Editing a nanobody against ribosomal protein L21

The target is protein L21 of the 50S ribosomal subunit of Candidatus Daviesbacteria. Its sequence: MDWVIFELGGRQYQIRPGEELEVDRLPDSTKKLSLDKILMLSEKGKIELGKPYIKKNLSVEVVKNVRHKKIRVATYKAKSNERKVMGQRREVTIVKLLP

The starting nanobody: QVQLVESGGGLVQAGGSLRLSCAASGSVSSILIMGWYRQAPGKQRELVAVISNFDDRKYADSVEGRSTISSDNAKNTVYLQLSSLKPEDTAVYYCNALIGNRDNPHELDNYWGQGTQVTVSS

Computed backbone of the complex, before any changes:
Amino acid sequence: MDWVIFELGGRQYQIRPGEELEVDRLPDSTKKLSLDKILMLSEKGKIELGKPYIKKNLSVEVVKNVRHKKIRVATYKAKSNERKVMGQRREVTIVKLLP
Amino acid sequence: QVQLVESGGGLVQAGGSLRLSCAASGSVSSILIMGWYRQAPGKQRELVAVISNFDDRKYADSVEGRSTISSDNAKNTVYLQLSSLKPEDTAVYYCNALIGNRDNPHELDNYWGQGTQVTVSS
């Protein structure tokens, strides 16, 4: 399989075999997730599209959970604006496509 | 932000041909898929053709054998050549692109053009 496109949590992601990718944080109890919203895939150069989803047994495994630090904006921020704009630390789950 | 602009639609006689173009402009990062969908009055939007950044192609059965999708990656442009046109091909044709997010390339943004009318007269 060359690649798959799936939907998770209202976002669309592309993954290839052997890749890890960041998705929005999954519950701590989740260690493996079946992909039930597969939109599109390519296998041996042939594209398959869902109507709206492809029925295929694909799963991802949770590798780890990560909390990213906010990327520092290299310009100025007014003190009052920075305090009113709540900085978000993005929490993500690293997943890997299972064979 | 990305904008998709279609061109090449119009009125054509049955049996004729036309070529649609779609150019992606703006903050275009990595295009994974570009293609064409169409919607006739009272019908659902349906696939016509798609092409991937690896030149994988998919055609709907209704146009296979009489359509060709191609791309010019330097111009972020996709083309659809339709021949042997039938009145049933009358529809609004929409360009579509799946483009990697600038912050997370594995997260895809889905873009649609405004559509271009194709009318096939008998």

The site lies mostly on strands and includes target residues Trp3, Ile5, Arg11 to Gln14, Leu21, Glu22, Met40, Ser42, Gly45 to Ile47, and Leu49. Numbering is sequential along each chain, not an antibody scheme. All structures and binding effects here are predictions from evaluating computer-built interfaces, not measurements.

Problem 1. What happens when the binder changes isoleucine 33 to phenylalanine, aspartate 56 to leucine, lysine 58 to phenylalanine and histidine 106 to tyrosine?

Solution. Predicted binding is far weaker. The original residues all touch the target, at Trp3, Ile47 and Gln14 among others. The variant has no reliable placement, and no single edit can be blamed.

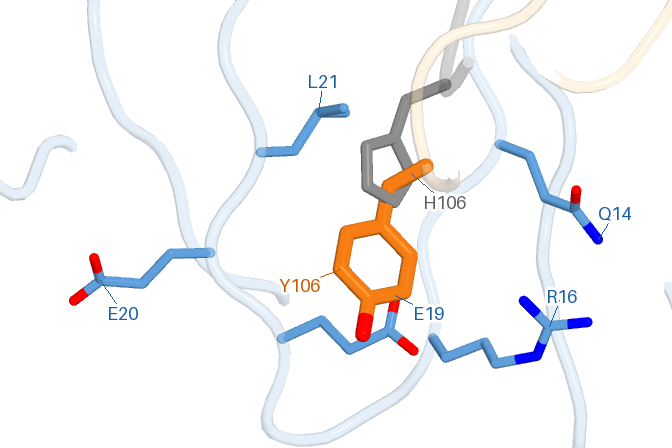
Histidine 106 to tyrosine near target Gln14 and Leu21, with the old side chain gray, the new one orange and target residues blue. Dashes in these pictures mark polar contacts in a single prediction; only those that persist from model to model count as bonds in the text.

Problem 2. What does asparagine 110 to histidine do in CDR3?

Solution. It weakens predicted binding. Both residues only graze target Gln12, so the contacts do not explain the loss.

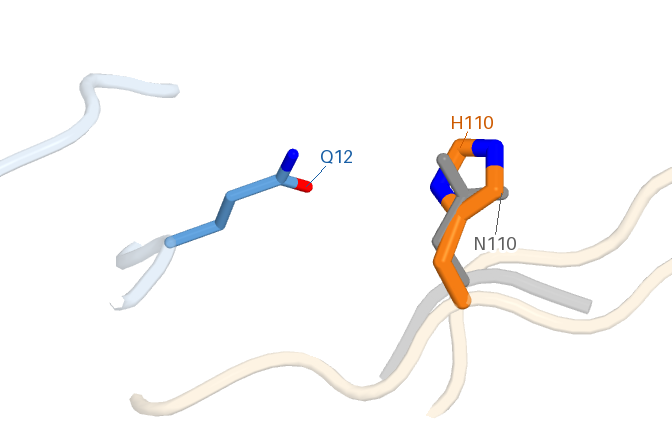
Asparagine 110 to histidine beside target Gln12.

Problem 3. How do phenylalanine 54 to leucine, aspartate 56 to phenylalanine, asparagine 104 to methionine and asparagine 110 to leucine fare together?

Solution. Predicted binding falls sharply, and the complex becomes uncertain. Binder Asp56 originally hydrogen-bonds to target Ser42, and Asn104 to the backbone of target Glu22. Their nonpolar replacements cannot supply such side-chain bonds, which may contribute.

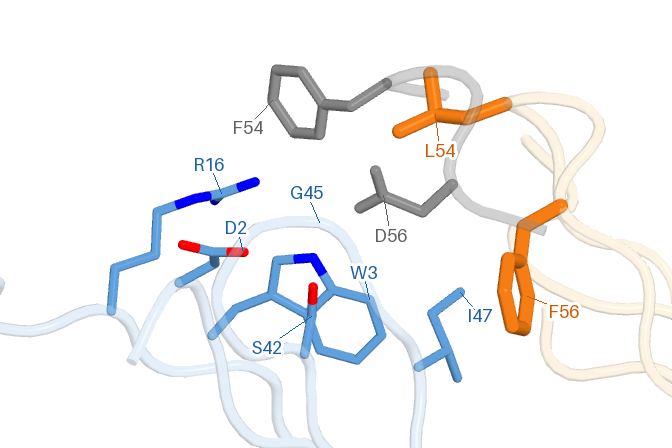
Aspartate 56 to phenylalanine and phenylalanine 54 to leucine near target Trp3, Arg16, Ser42 and Ile47.

Problem 4. What about serine 52 to threonine, asparagine 104 to isoleucine, leucine 108 to lysine and asparagine 110 to glutamine?

Solution. This round gives much weaker predicted binding, with no dependable pose. Leu108 in CDR3 nestles against target Ile5, Gln12, Tyr13 and Gln14. Burying a charge there is plausibly costly, though that edit is not isolated.

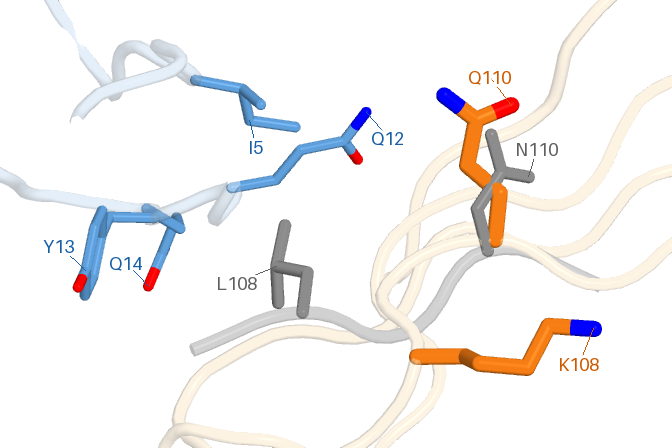
Leucine 108 to lysine and asparagine 110 to glutamine, overlaid on the earlier pose, with target Ile5 and Gln12 to Gln14.

Problem 5. What follows from isoleucine 33 to valine in CDR1?

Solution. Predicted binding is stronger, and the edit enters the best design so far. Isoleucine touches target Trp3 and Met40, while valine, one carbon smaller, keeps Met40. It may fit more easily while remaining hydrophobic.

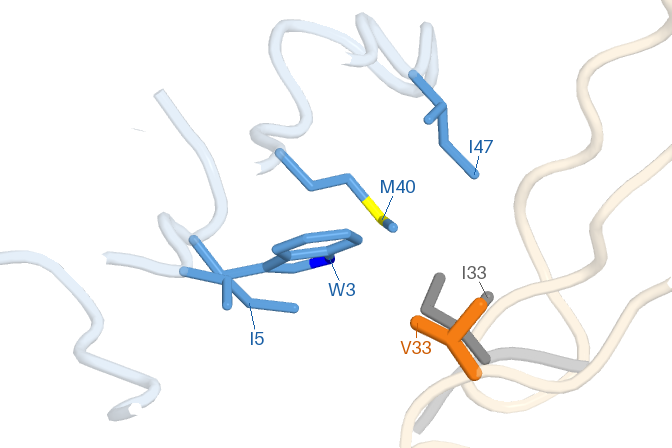
Isoleucine 33 to valine near target Trp3 and Met40.

Problem 6. How does this design take valine 33 to tyrosine, aspartate 103 to leucine, asparagine 104 to lysine and histidine 106 to tyrosine?

Solution. Predicted binding is far weaker, and the binder cannot be placed with confidence. Binder Asp103 has no steady contact to lose, but Val33, Asn104 and His106 meet target Met40, Glu22 and Gln14 respectively. As in the first round, larger aromatics at 33 and 106 may crowd the interface.

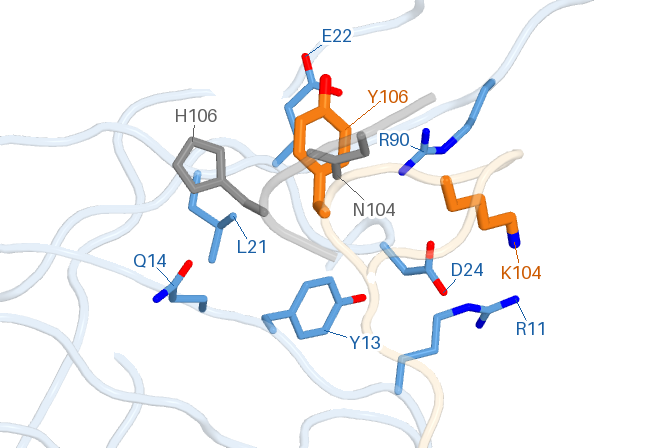
Histidine 106 to tyrosine and asparagine 104 to lysine near target Gln14, Leu21 and Glu22.

Problem 7. What does aspartate 56 to tyrosine do alone?

Solution. It greatly weakens predicted binding and leaves no trustworthy pose. The CDR2 aspartate bonds to target Ser42 and lies against Gly45 and Ile47. A large ring probably fits poorly there.

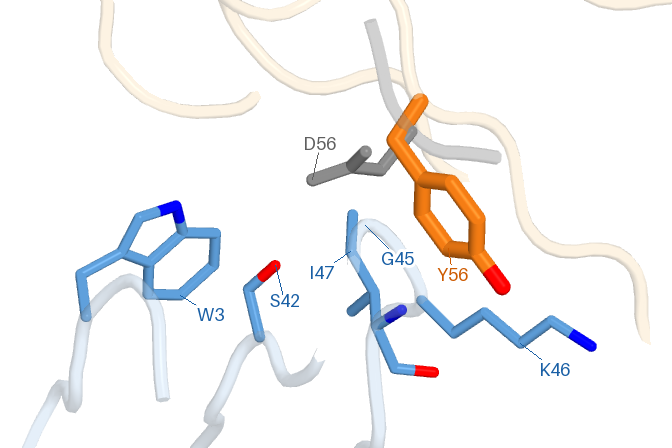
Aspartate 56 to tyrosine near target Ser42, Gly45 and Ile47.

Problem 8. What comes of leucine 98 to asparagine in CDR3?

Solution. Predicted binding is about the same, so leucine stays. It skims target Ile5, Gln12 and Met40, whereas asparagine rests on Ile5. Binder Val33 also gains contact with target Trp3, and His106 a hydrogen bond to the backbone of target Glu20, without net benefit.

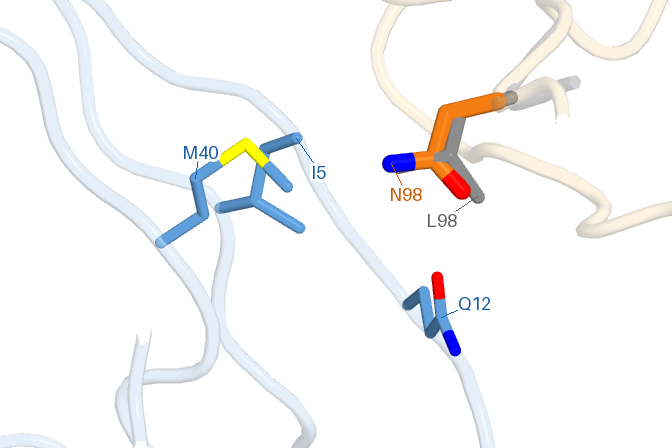
Leucine 98 to asparagine among target Ile5, Gln12 and Met40.

Problem 9. And histidine 106 to glycine, in the same loop?

Solution. Predicted binding strengthens, and glycine is carried forward. The backbone-to-backbone hydrogen bond with target Gln14 survives. A second bond to Gln14 and the contact with target Leu21 disappear, as does binder Glu107's packing against target Arg11. Glycine's flexibility may let the loop pair more comfortably with the target strand.

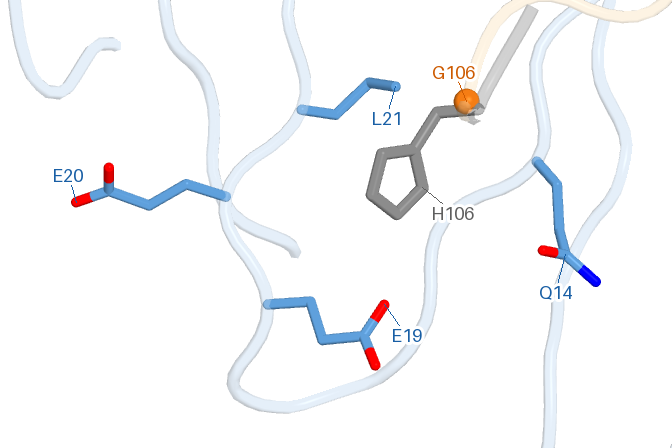
Histidine 106 to glycine beside target Gln14 and Leu21.

Problem 10. What results from leucine 32 to valine, serine 52 to aspartate, aspartate 56 to valine and glutamate 107 to leucine?

Solution. Predicted binding is stronger, and all four edits join the best design so far. In CDR2, Asp52 hydrogen-bonds to target Trp3 and presses on Ile47, both of which serine scarcely reaches. Val56 gives up the bond to target Ser42 but lies along Gly45, Lys46 and Ile47, and removes a negative charge near target Asp2.

In CDR3, Leu107 trades salt bridges with target Arg11 and Arg90 for packing against Arg11, keeping Tyr13. Binder Val32 loosens contact with target Gln14, and binder Phe54 loses its packing against Trp3. Better nonpolar fit and less repulsion may outweigh these losses, but the credit belongs to the group.

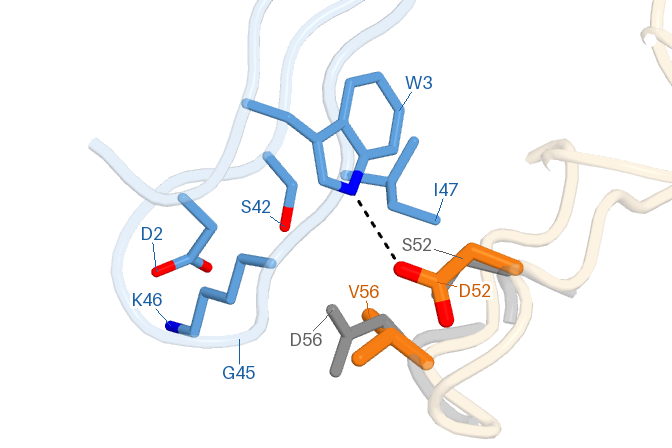
Aspartate 56 to valine and serine 52 to aspartate near target Asp2, Trp3, Ser42 and Gly45 to Ile47.

Problem 11. What is the effect of valine 50 to isoleucine in CDR2?

Solution. Predicted binding hardly moves, and valine remains. Contact shifts from target Ile47 to Met40, while binder Phe54 settles against target Arg16. One hydrophobic contact seems to substitute for another.

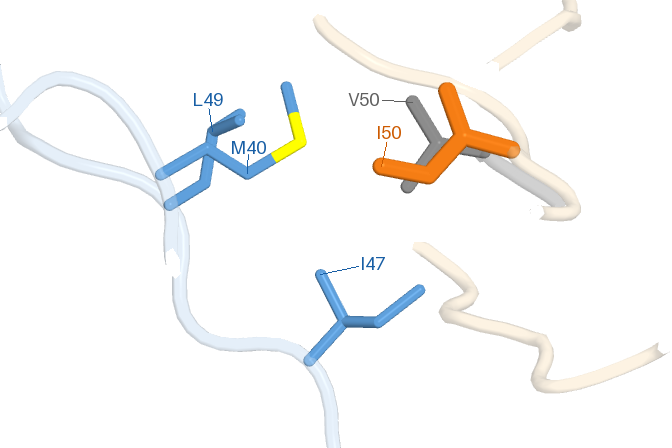
Valine 50 to isoleucine among target Met40, Ile47 and Leu49.

Problem 12. How does glycine 106 to valine fare?

Solution. Predicted binding is far weaker, although valine keeps the backbone bond with target Gln14 and adds contact with Leu21. Histidine also touches Leu21 and also trails glycine, suggesting that backbone freedom or space matters more here than side-chain contact.

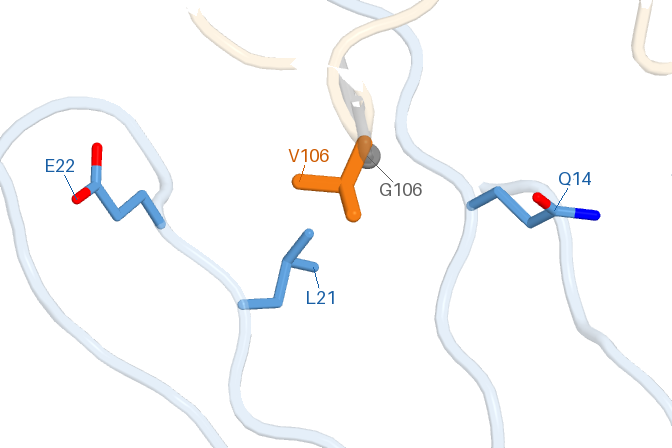
Glycine 106 to valine near target Gln14, Leu21 and Glu22.

Problem 13. What does valine 50 to lysine do?

Solution. It weakens predicted binding. Lysine meets target Met40 and Leu49 instead of Ile47, and binder Lys58 loses its hold on Leu49. Since isoleucine is tolerated, the likely trouble is a long, charged side chain in a hydrophobic patch.

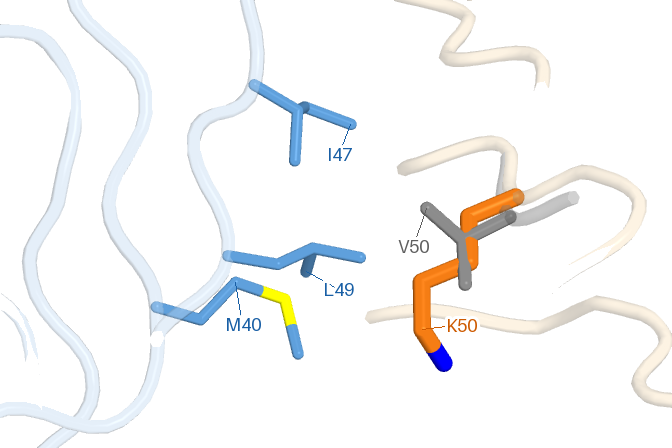
Valine 50 to lysine among target Met40, Ile47 and Leu49.

Problem 14. What about leucine 98 to arginine?

Solution. Predicted binding is essentially unchanged, and the edit is not kept. Arginine turns glancing contacts into a hydrogen bond with target Gln12 and packing against Met40. With asparagine also neutral, this position appears permissive.

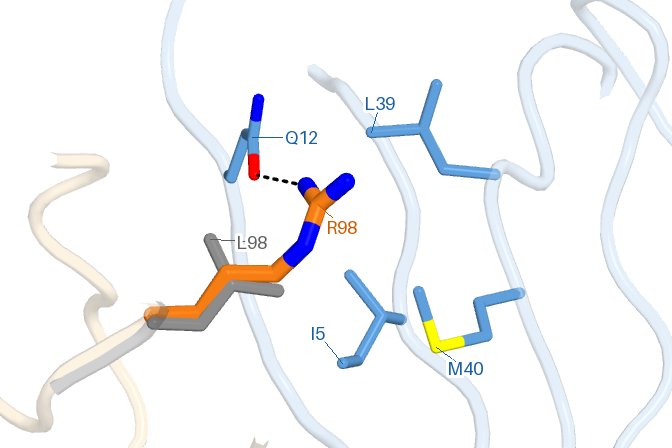
Leucine 98 to arginine near target Gln12 and Met40.

Problem 15. What follows from valine 28 to threonine, phenylalanine 54 to tyrosine, leucine 107 to alanine and asparagine 110 to serine?

Solution. The result is weaker predicted binding, despite a new salt bridge from binder Asp61 to target Lys51. Binder positions 28, 54 and 110 have little or no contact before or after. Ala107 keeps target Tyr13 but loses Arg11, a plausible though unproven cause.

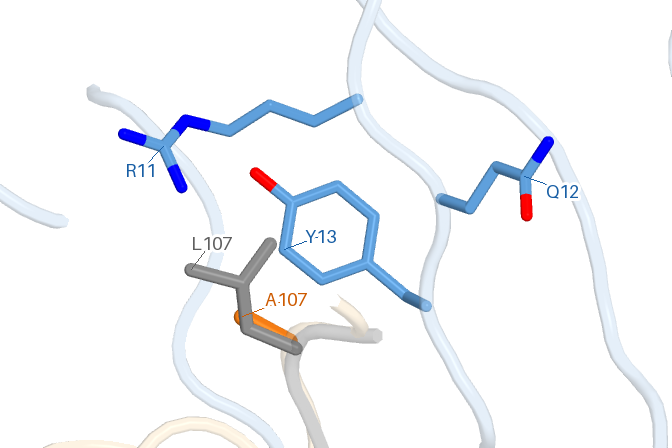
Leucine 107 to alanine beside target Arg11, Gln12 and Tyr13.

Problem 16. How does the design respond to aspartate 52 to threonine?

Solution. Predicted binding weakens. Threonine still touches target Ile47 but lacks the hydrogen bond to Trp3. Binder Val33 and Val56 also lose contact with target Trp3 and Lys46 respectively. Aspartate probably helps seat this region by accepting a bond from the tryptophan's ring NH.

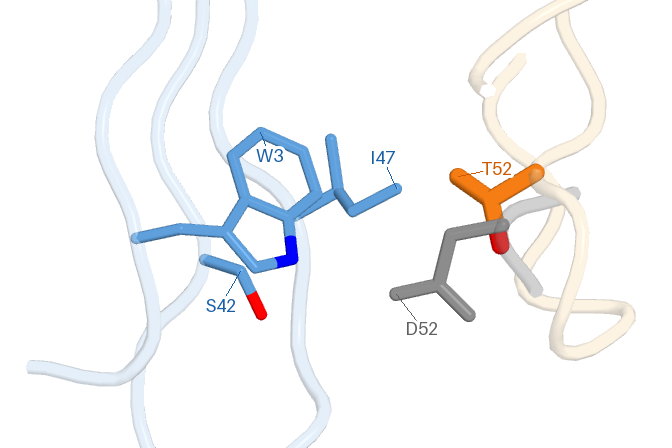
Aspartate 52 to threonine near target Trp3, Ser42 and Ile47.

Problem 17. What does phenylalanine 54 to proline do in CDR2?

Solution. Predicted binding stays about level, and phenylalanine is retained. Its ring only brushes target Arg16, and proline makes no lasting contact, so there is apparently little to lose.

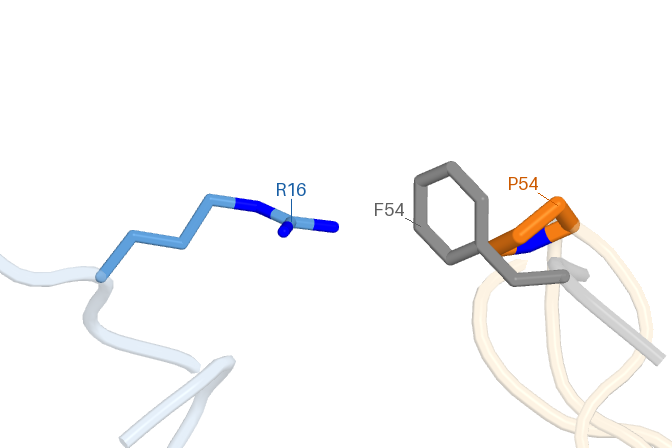
Phenylalanine 54 to proline near target Arg16.

The best design overall comes from round 10, with far stronger predicted binding than the start and a confidently modelled interface. It carries Val32, Val33, Asp52, Val56, Gly106 and Leu107.

Its sequence: QVQLVESGGGLVQAGGSLRLSCAASGSVSSIVVMGWYRQAPGKQRELVAVIDNFDVRKYADSVEGRSTISSDNAKNTVYLQLSSLKPEDTAVYYCNALIGNRDNPGLLDNYWGQGTQVTVSS

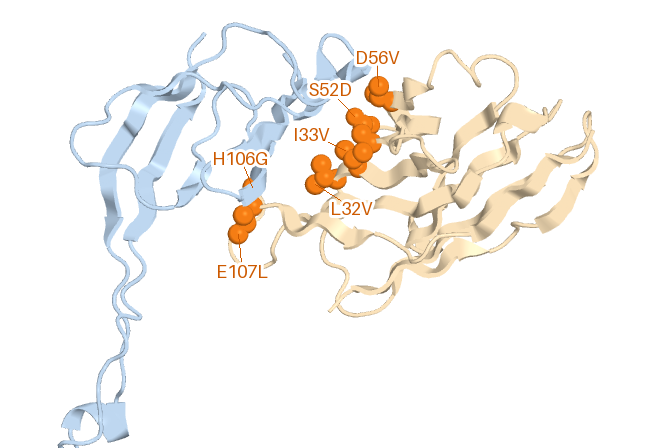
The final complex, with the target pale blue, the binder pale orange and side chains that differ from the start as orange spheres.

The predictions favor a binder whose CDR3 pairs with the target's strand, through backbone bonds from Gly106 to target Gln14 and from Leu108 to target Gln12. Glycine is the preferred residue among those tried at 106. Around it, the best design has leucine at 107 against target Arg11 and Tyr13, leucine at 108 against Ile5, and asparagine at 104 bonding to the Glu22 backbone.

On the patch formed by target Trp3, Met40, Ile47 and Leu49, the predictions favor compact hydrophobic side chains at binder positions 33, 50 and 56, with aspartate at 52 bonding to Trp3. Binder Leu47 and Lys58 cover target Leu49. Support for Val56 and Leu107 comes only from grouped edits, while positions 54 and 98 tolerate the single edits tried without gain. The predictions argue against tyrosine at 56, lysine at 50, threonine at 52, valine at 106 and histidine at 110, and less certainly against aromatics at 33 or a charge at 108.